Researcher: This site on HNS binding protein mixes greasy helical surface with many acidic side chains. How does a nanobody cover the one while satisfying the other?

The target: MAMTKRAIVSFNLKAVLPTDQEEFIIKGLRELAKDVHSGEINPDGKQRHMLTLWLTEGMDAVIEFVLRDSFRSTIKEAVQEYSDAEFFSVSPATVRFKQ

The starting nanobody: DVQLVESGGGLVQPGGSLRLSCAASGRYFEYLSMGWFRQAPGKEREFVVAINPLGVTSDAVSLEGRFTISRDNAKNTVYLQINSLRPEDTAVYYCASSSPLDFSVSSNPEDYDYWGQGTLVTVSS

Backbone model:
Amino acid sequence: MAMTKRAIVSFNLKAVLPTDQEEFIIKGLRELAKDVHSGEINPDGKQRHMLTLWLTEGMDAVIEFVLRDSFRSTIKEAVQEYSDAEFFSVSPATVRFKQ
Amino acid sequence: DVQLVESGGGLVQPGGSLRLSCAASGRYFEYLSMGWFRQAPGKEREFVVAINPLGVTSDAVSLEGRFTISRDNAKNTVYLQINSLRPEDTAVYYCASSSPLDFSVSSNPEDYDYWGQGTLVTVSS
């Protein structure tokens, strides 16, 4: 009979987003918003979500969504590439931003 | 829509190096997540390396770091540097991209919306 163990791994991460990267994201969102308004782009689900988040919760929320998208995918890819499928299975990472 | 054109493939000797280029159309280039995939004859398409708009990269561990992605936003071009070429690297190499403002980095081909036609790399002994 195989033995199964369940564990939670947590770690703290500090991200310092340089001002030029913040401005880069803002510029892209403004251009997207103009193209969606004019009808040049029909937004996909992620694009609609970011625009809605900007309007309802502000740019800080959008930055957190962008960083979460990047962190979760990077962690998932690292675990999938390094995992031994016989020994490990992992759920998608949970990312919570501290105040 | 994004159009992608790969170039730089060809015949190379084992141990050599090669740089592939992927020229992309459109004014959202710097906001695309981009990836390289390859397909050897009779095999399924395989993830090689990807980069997101923030410069975060992910590569296939099985390729032992021999494949490096970079981007040049001024030229709307993504590069794949392949070092220490081996016969098993023989494949058609494909460039792929997301829709604009996608910050994920993915090894799953279904997460990419646009694909080039591919460029053949042949490594002969």

Modeller: In the starting model, binder Tyr31, Leu101 and Phe103 cover the target's Phe24 to Leu32 stretch, while polar groups meet surrounding acids. Numbering is sequential along each chain, not an antibody scheme. Every structure and binding effect here is computed, with no assay behind it. Each variant is compared with the template, the best design so far.

Researcher: Does Leu101 to Phe with Val105 to Pro improve binding?

Modeller: No, predicted binding is neither better nor worse, so the template stays. In CDR3, Phe101 trades target Leu29 for Gln47 and Met50. Pro105 loses valine's backbone hydrogen bond to target Ser73 but touches Ser70. Gains and losses may cancel.

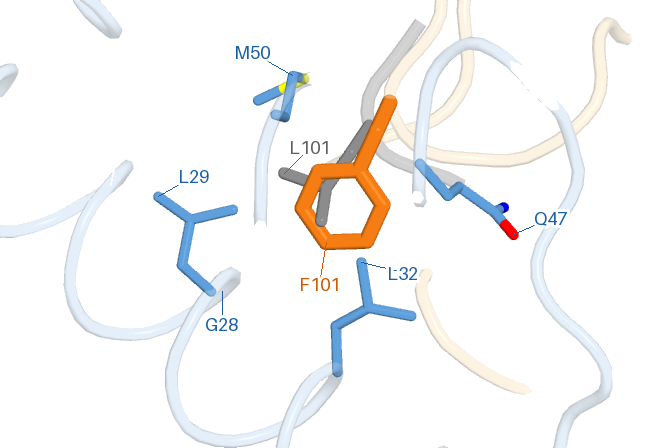
Leu101 to Phe near target Leu29, Gln47 and Met50, with the old side chain gray, the new orange and target residues blue. Here and below, any dashes link polar atoms that lie close in one sampled model; the description keeps to bonds found in a majority of the models.

Researcher: Is Asn52 to Asp, Pro53 to Asp and Ser99 to Thr worth synthesizing?

Modeller: No, it is predicted to bind far worse, with no reliable placement. In the template's CDR2, Asn52 hydrogen-bonds to target Ser70 and Pro53 rests on target Phe24; Ser99 only grazes the target. Adjacent carboxylates plausibly suit that nonpolar ring poorly.

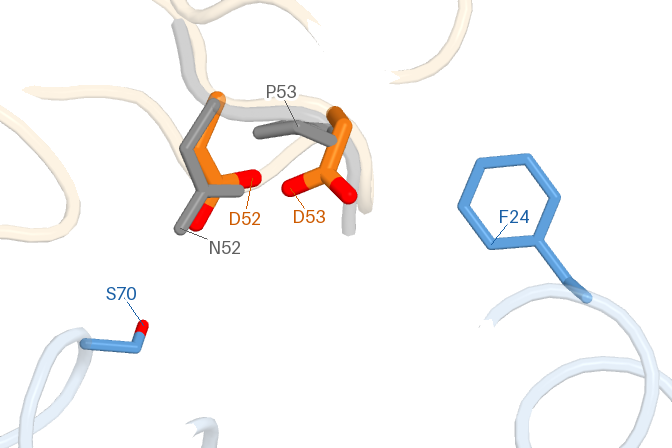
Pro53 to Asp and Asn52 to Asp, overlaid on the template's pose near target Phe24 and Ser70.

Researcher: Does Pro53 to Tyr with Val105 to Thr retain less affinity?

Modeller: Yes, less is predicted. Both keep their predecessors' contacts, Tyr53 with target Phe24 and Thr105 with target Ser73. Elsewhere, hydrogen bonds to target Ser70 and Asp69 and packing on Thr74 disappear, suggesting the loops shift.

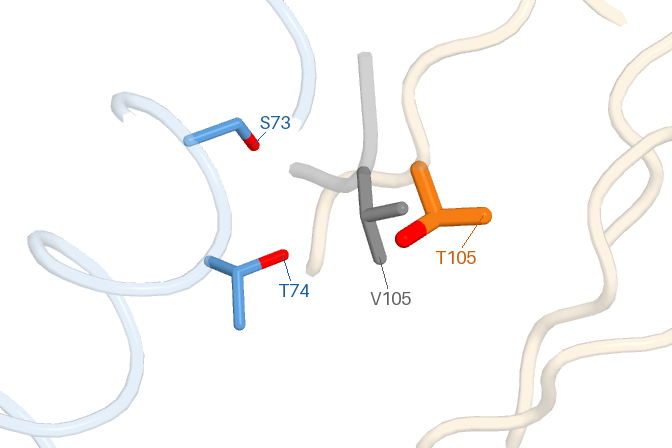
Val105 to Thr beside target Ser73 and Thr74.

Researcher: Is Glu30 to Arg with Ser58 to Gly an improvement?

Modeller: No, a predicted regression. Arg30 in CDR1 lies against target Phe24 as glutamate does, and Gly58 gives up only a faint touch on target Glu77. The contacts don't explain the drop.

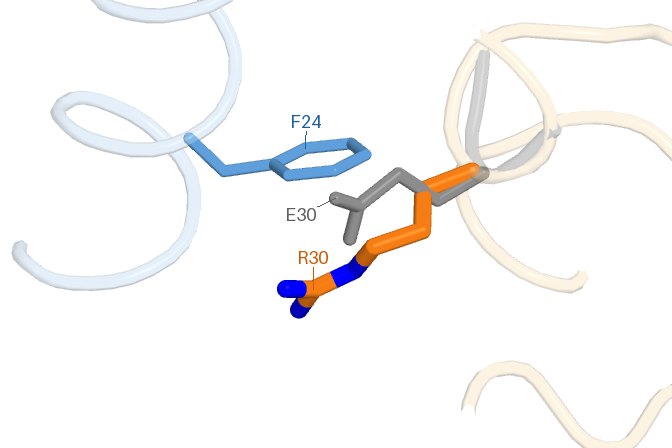
Glu30 to Arg beside target Phe24.

Researcher: Would Glu30 to Arg, Leu101 to Tyr and Ser104 to Pro be worth making?

Modeller: No, expected binding is far worse, and the pose is uncertain. The template's Ser104 makes a backbone hydrogen bond to target Asp69. Proline lacks an amide hydrogen and restricts the loop, but the changes facing target Phe24 and Leu32 could also contribute.

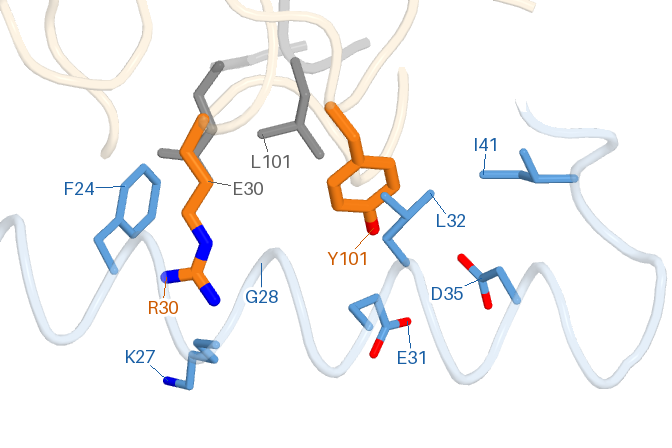
Leu101 to Tyr and Glu30 to Arg near target Phe24, Gly28 and Leu32.

Researcher: Do Tyr31 to Leu, Leu101 to Tyr and Ser104 to Lys cost affinity?

Modeller: Yes, the variant is predicted to retain less. Leu31 packs on target Ile25 and Gly28 but cannot reproduce tyrosine's hydrogen bonding to the Phe24 and Gly28 backbone. Lys104 swaps the bond to target Asp69 for contact with Ser73. Tyr101 adds packing and bonds to the target's backbone, apparently without compensating.

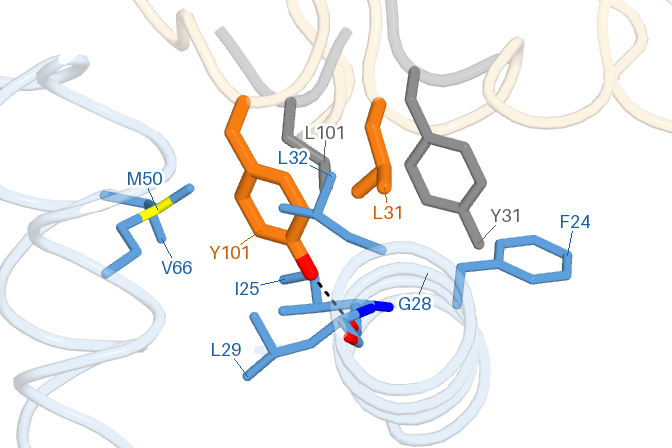
Leu101 to Tyr and Tyr31 to Leu among target Phe24, Ile25, Gly28 and Leu29.

Researcher: Does Pro100 to Lys with Ser107 to Ala improve binding?

Modeller: No, a large regression is predicted. Lys100 keeps the backbone bond to target Gln47 and reaches Ile41. Ala107 holds target Glu77 by backbone alone, having no hydroxyl. Losing that hydroxyl or proline's rigidity could be responsible.

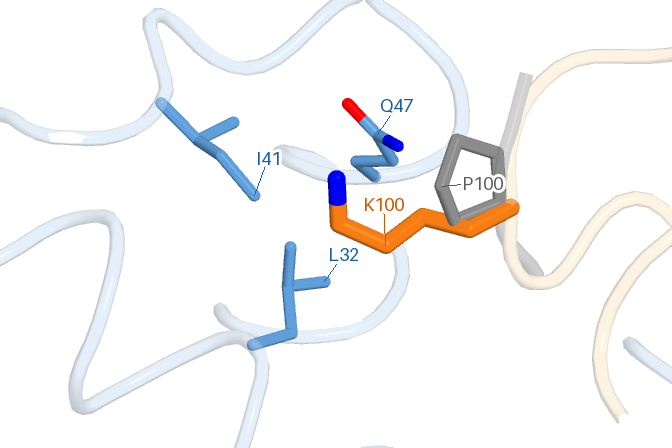
Pro100 to Lys near target Leu32, Ile41 and Gln47.

Researcher: Is Ser99 to Lys, Asp102 to Glu and Phe103 to Tyr worth synthesizing?

Modeller: Yes, likely: predicted binding improves, and this becomes the template. Glu102 keeps the salt bridge to target Lys46 and now packs against it. Tyr103 still covers target Ile25 and Val66, though its backbone bond to Asp69 goes. Lys99, like serine, only skims target Asp44 and Gln47. Binder Leu101 gains target Met50, and Val105 settles against Ser73 and Thr74. CDR3 seems to fit more snugly, but no single mutation can take the credit.

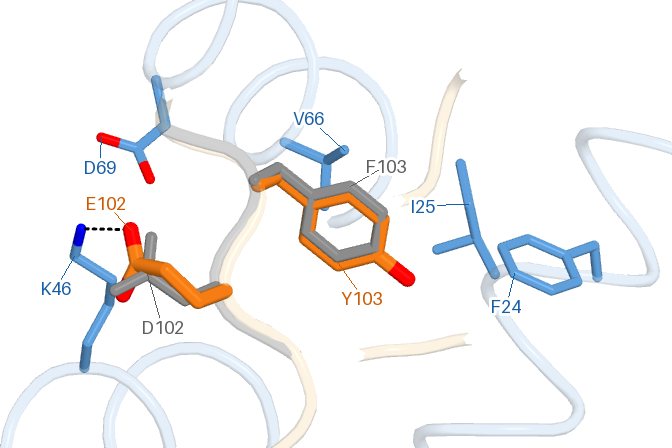
Phe103 to Tyr and Asp102 to Glu near target Ile25, Lys46, Val66 and Asp69.

Researcher: Does Pro100 to Ile with Ser107 to Glu retain less affinity?

Modeller: Yes, far less is predicted. Ile100 preserves the bond to target Gln47. Glu107 finds a salt bridge with target Lys76 but abandons Glu77, perhaps repelled by it. Binder Tyr28 also loses its bonds to the target's backbone, so the disturbance appears to spread.

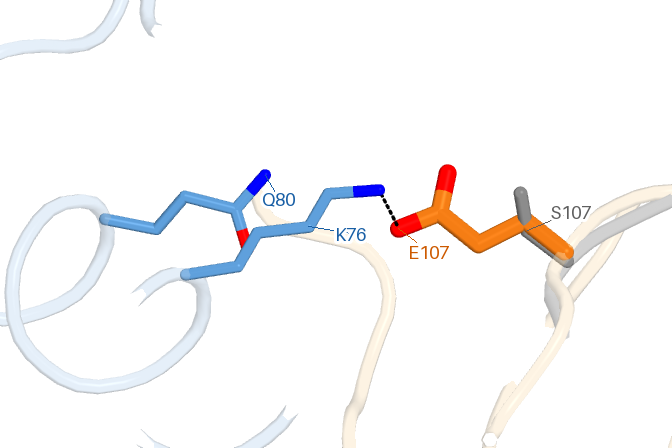
Ser107 to Glu near target Lys76 and Gln80, with the template overlaid on the variant's pose.

Researcher: Are Tyr31 to Met, Leu101 to Tyr and Ser104 to Arg an improvement?

Modeller: No, predicted binding falls steeply. Met31 keeps the packing on target Phe24 and Gly28 without the hydrogen bonding. Tyr101 leaves target Leu29 and Met50, turning toward Asp35. Arg104 loses the bond to target Asp69 and brings positive charge near Lys46. Each could hurt.

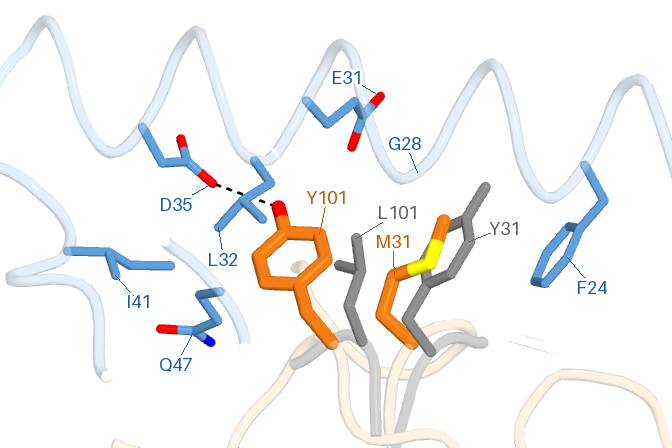
Leu101 to Tyr and Tyr31 to Met near target Phe24, Gly28, Leu32 and Asp35.

Researcher: Is Tyr31 to Arg with Leu54 to Met worth making?

Modeller: No, it is expected to bind far worse. Arg31 gains a salt bridge with target Glu31 but loses the bond to Gly28's backbone. Position 54 moves from target Ile25 to Val66, and binder Leu101 slips off target Leu32. A charge pair seems a poor exchange for the original fit.

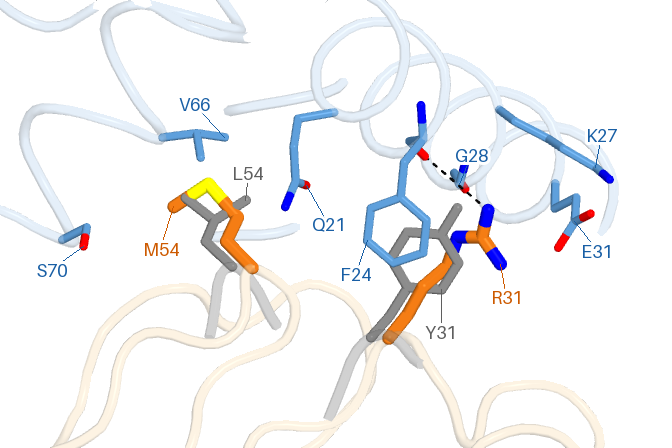
Tyr31 to Arg and Leu54 to Met near target Phe24, Gly28, Glu31 and Val66.

Researcher: Do Tyr31 to Asp, Ser58 to Tyr and Leu101 to Asn lower affinity?

Modeller: Yes, sharply in the prediction, which yields no trustworthy pose. Small polar groups replace the side chains covering target Phe24, Gly28 and Leu32, probably leaving that surface poorly buried. Tyr58 also adds bulk where serine meets target Glu77.

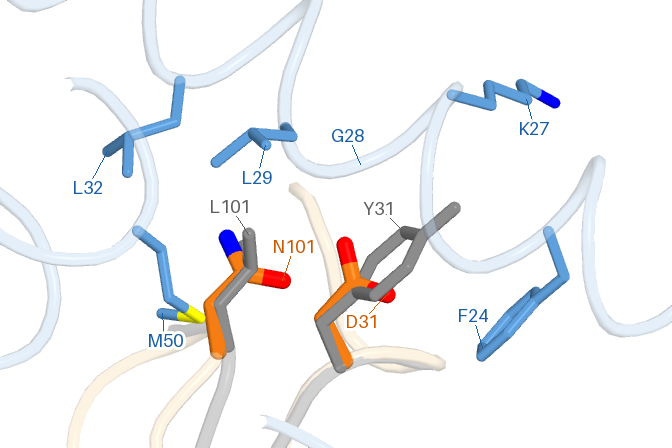
Leu101 to Asn and Tyr31 to Asp, overlaid on the template's pose near target Phe24, Gly28 and Leu32.

Researcher: Does Asn52 to Ala with Glu102 to Asp improve binding?

Modeller: Yes, an improvement is predicted, and this is the new template. Ala52 gives up the hydrogen bond to target Ser70, which therefore looks dispensable. The restored Asp102 still pairs with target Lys46. Binder Ser58 now hydrogen-bonds to target Glu77, and Lys99 packs on target Asp44. A subtle reseating may explain the gain.

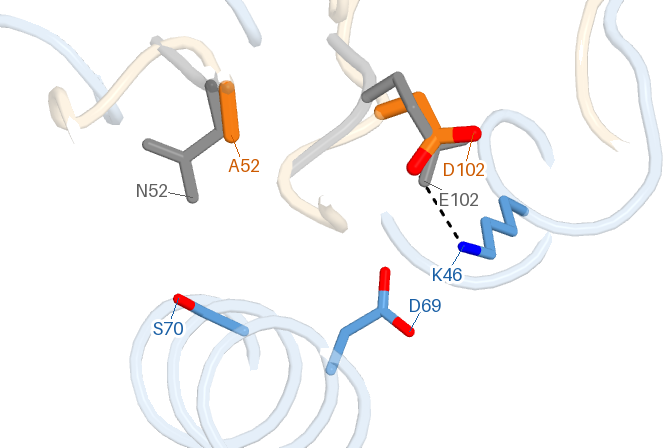
Glu102 to Asp and Asn52 to Ala near target Lys46, Asp69 and Ser70.

Researcher: Is Leu101 to Phe with Ser106 to Pro worth synthesizing?

Modeller: No, predicted binding is far worse. Phe101 again trades target Leu29 for Gln47, and binder Arg27 and Tyr28 lose hold of target Glu31. Position 106 hardly meets the target either way. Since Phe101 appears in an earlier neutral variant, Pro106 may be distorting CDR3, though the templates differ.

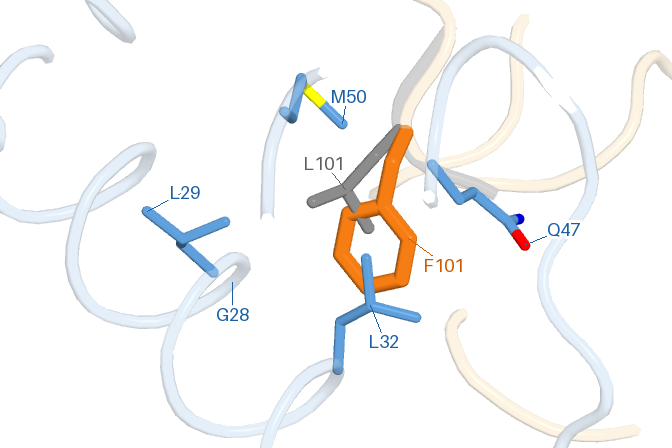
Leu101 to Phe among target Gly28, Leu29, Leu32, Gln47 and Met50.

Researcher: Do Tyr28 to Phe, Leu101 to Gln and Ser106 to Val retain less affinity?

Modeller: Yes, far less is expected, and the binder has no dependable position. Phe28 lacks the hydroxyl available for bonding around target Glu31, Leu32 and Asp35. Gln101 puts a polar amide where leucine meets target Leu29 and Met50. Either could matter, as could the peripheral Val106.

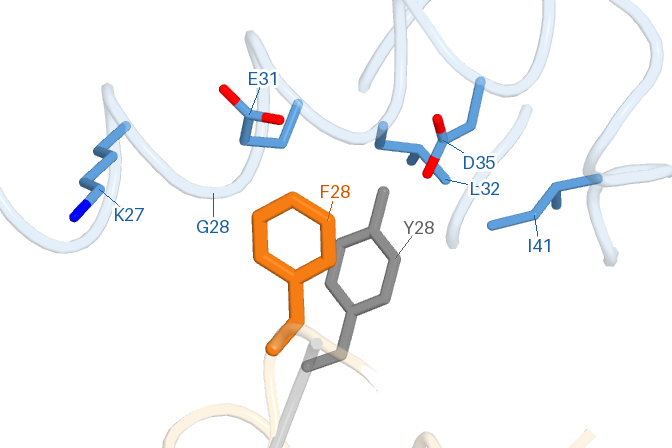
Tyr28 to Phe, overlaid on the template's pose near target Glu31, Leu32, Asp35 and Ile41.

Researcher: Is Leu54 to Ile with Ser106 to Thr an improvement?

Modeller: No, a predicted regression. Leu54 rests on target Phe24 in this template, whereas Ile54 only brushes Gln21 and Ser70. Thr106 remains marginal beside target Glu77. Branching close to the backbone may spoil the fit at either position.

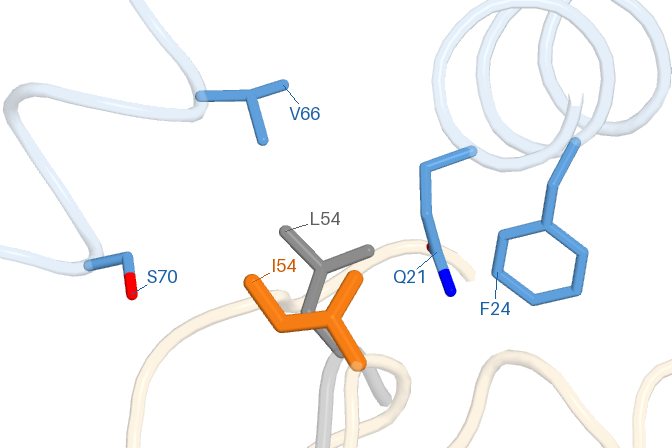
Leu54 to Ile near target Gln21, Phe24, Val66 and Ser70.

Researcher: Would Pro100 to Leu with Ser107 to Gln be worth making?

Modeller: No, it is predicted to bind far worse. Leu100 keeps the bond to target Gln47 and adds Leu32, but Gln107 merely leans on target Glu77 without hydrogen bonding. Binder Tyr28 again loses its bonds to the target's backbone. Positions 100 and 107 always change together, so their effects remain entangled.

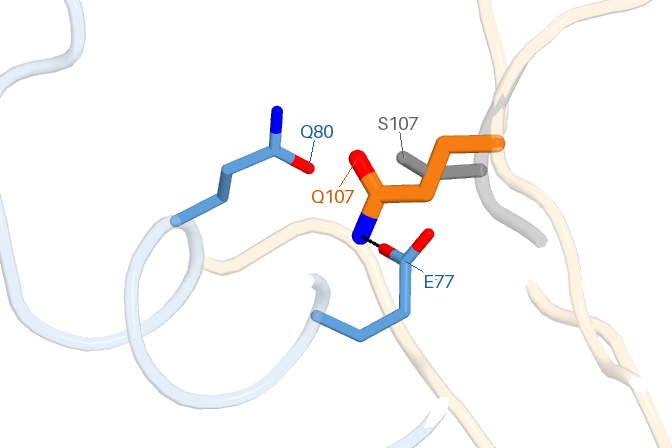
Ser107 to Gln beside target Glu77 and Gln80.

Researcher: Does Tyr31 to Lys with Leu54 to Trp retain less affinity?

Modeller: Yes, far less is predicted. Lys31 covers target Phe24 and Gly28 without bonding to their backbone. Trp54 leaves target Phe24 for Leu17, Val66, Leu67 and Ser70, while binder Pro53 loses Phe24 too. The extra bulk may displace CDR2.

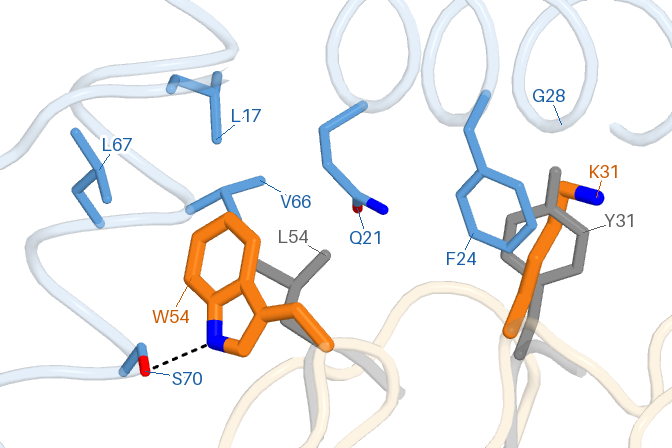
Leu54 to Trp and Tyr31 to Lys near target Leu17, Phe24, Gly28 and Val66.

Researcher: Which design is best overall?

Modeller: The one carrying Asn52 to Ala, Ser99 to Lys and Phe103 to Tyr. Its modelled interface is confident, and its predicted binding is far better than the start's.

Its sequence: DVQLVESGGGLVQPGGSLRLSCAASGRYFEYLSMGWFRQAPGKEREFVVAIAPLGVTSDAVSLEGRFTISRDNAKNTVYLQINSLRPEDTAVYYCASSKPLDYSVSSNPEDYDYWGQGTLVTVSS

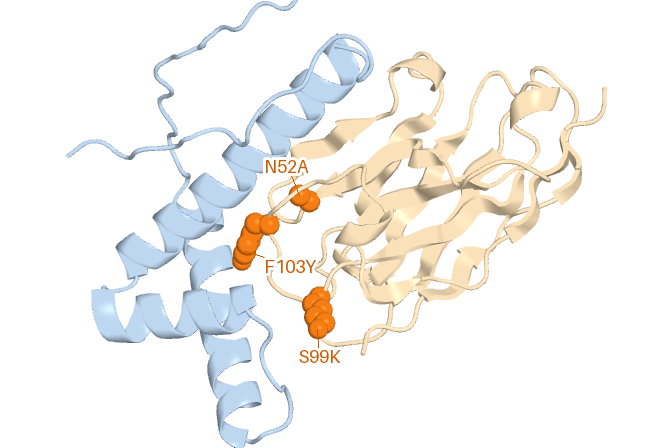
The whole final complex, target pale blue and binder pale orange, with side chains differing from the start as orange spheres.

Researcher: What does this target want from a binder?

Modeller: The predictions favor a close nonpolar fit edged with hydrogen bonds, though grouped mutations make each preference an inference. Binder Tyr28 and Tyr31 both pack and bond to the target's helix backbone; every variant replacing either fares worse. Pro53 and Leu54 cover target Phe24, Leu101 fits against Gly28, Leu29, Leu32 and Met50, and an aromatic at 103 covers Ile25 and Val66.

Around that core, they favor binder Arg27 facing target Glu31 and Asp35, an acid at 102 for target Lys46, and serines at 58 and 107 for target Glu77. Ala52 and Lys99 belong to improved combinations, while Pro100 and Ser107 are safest kept together. They disfavor polar groups at 101, acids at 52 and 53 together, and proline at 104 or 106. Added bulk and new salt bridges tend not to repay losses in the existing fit.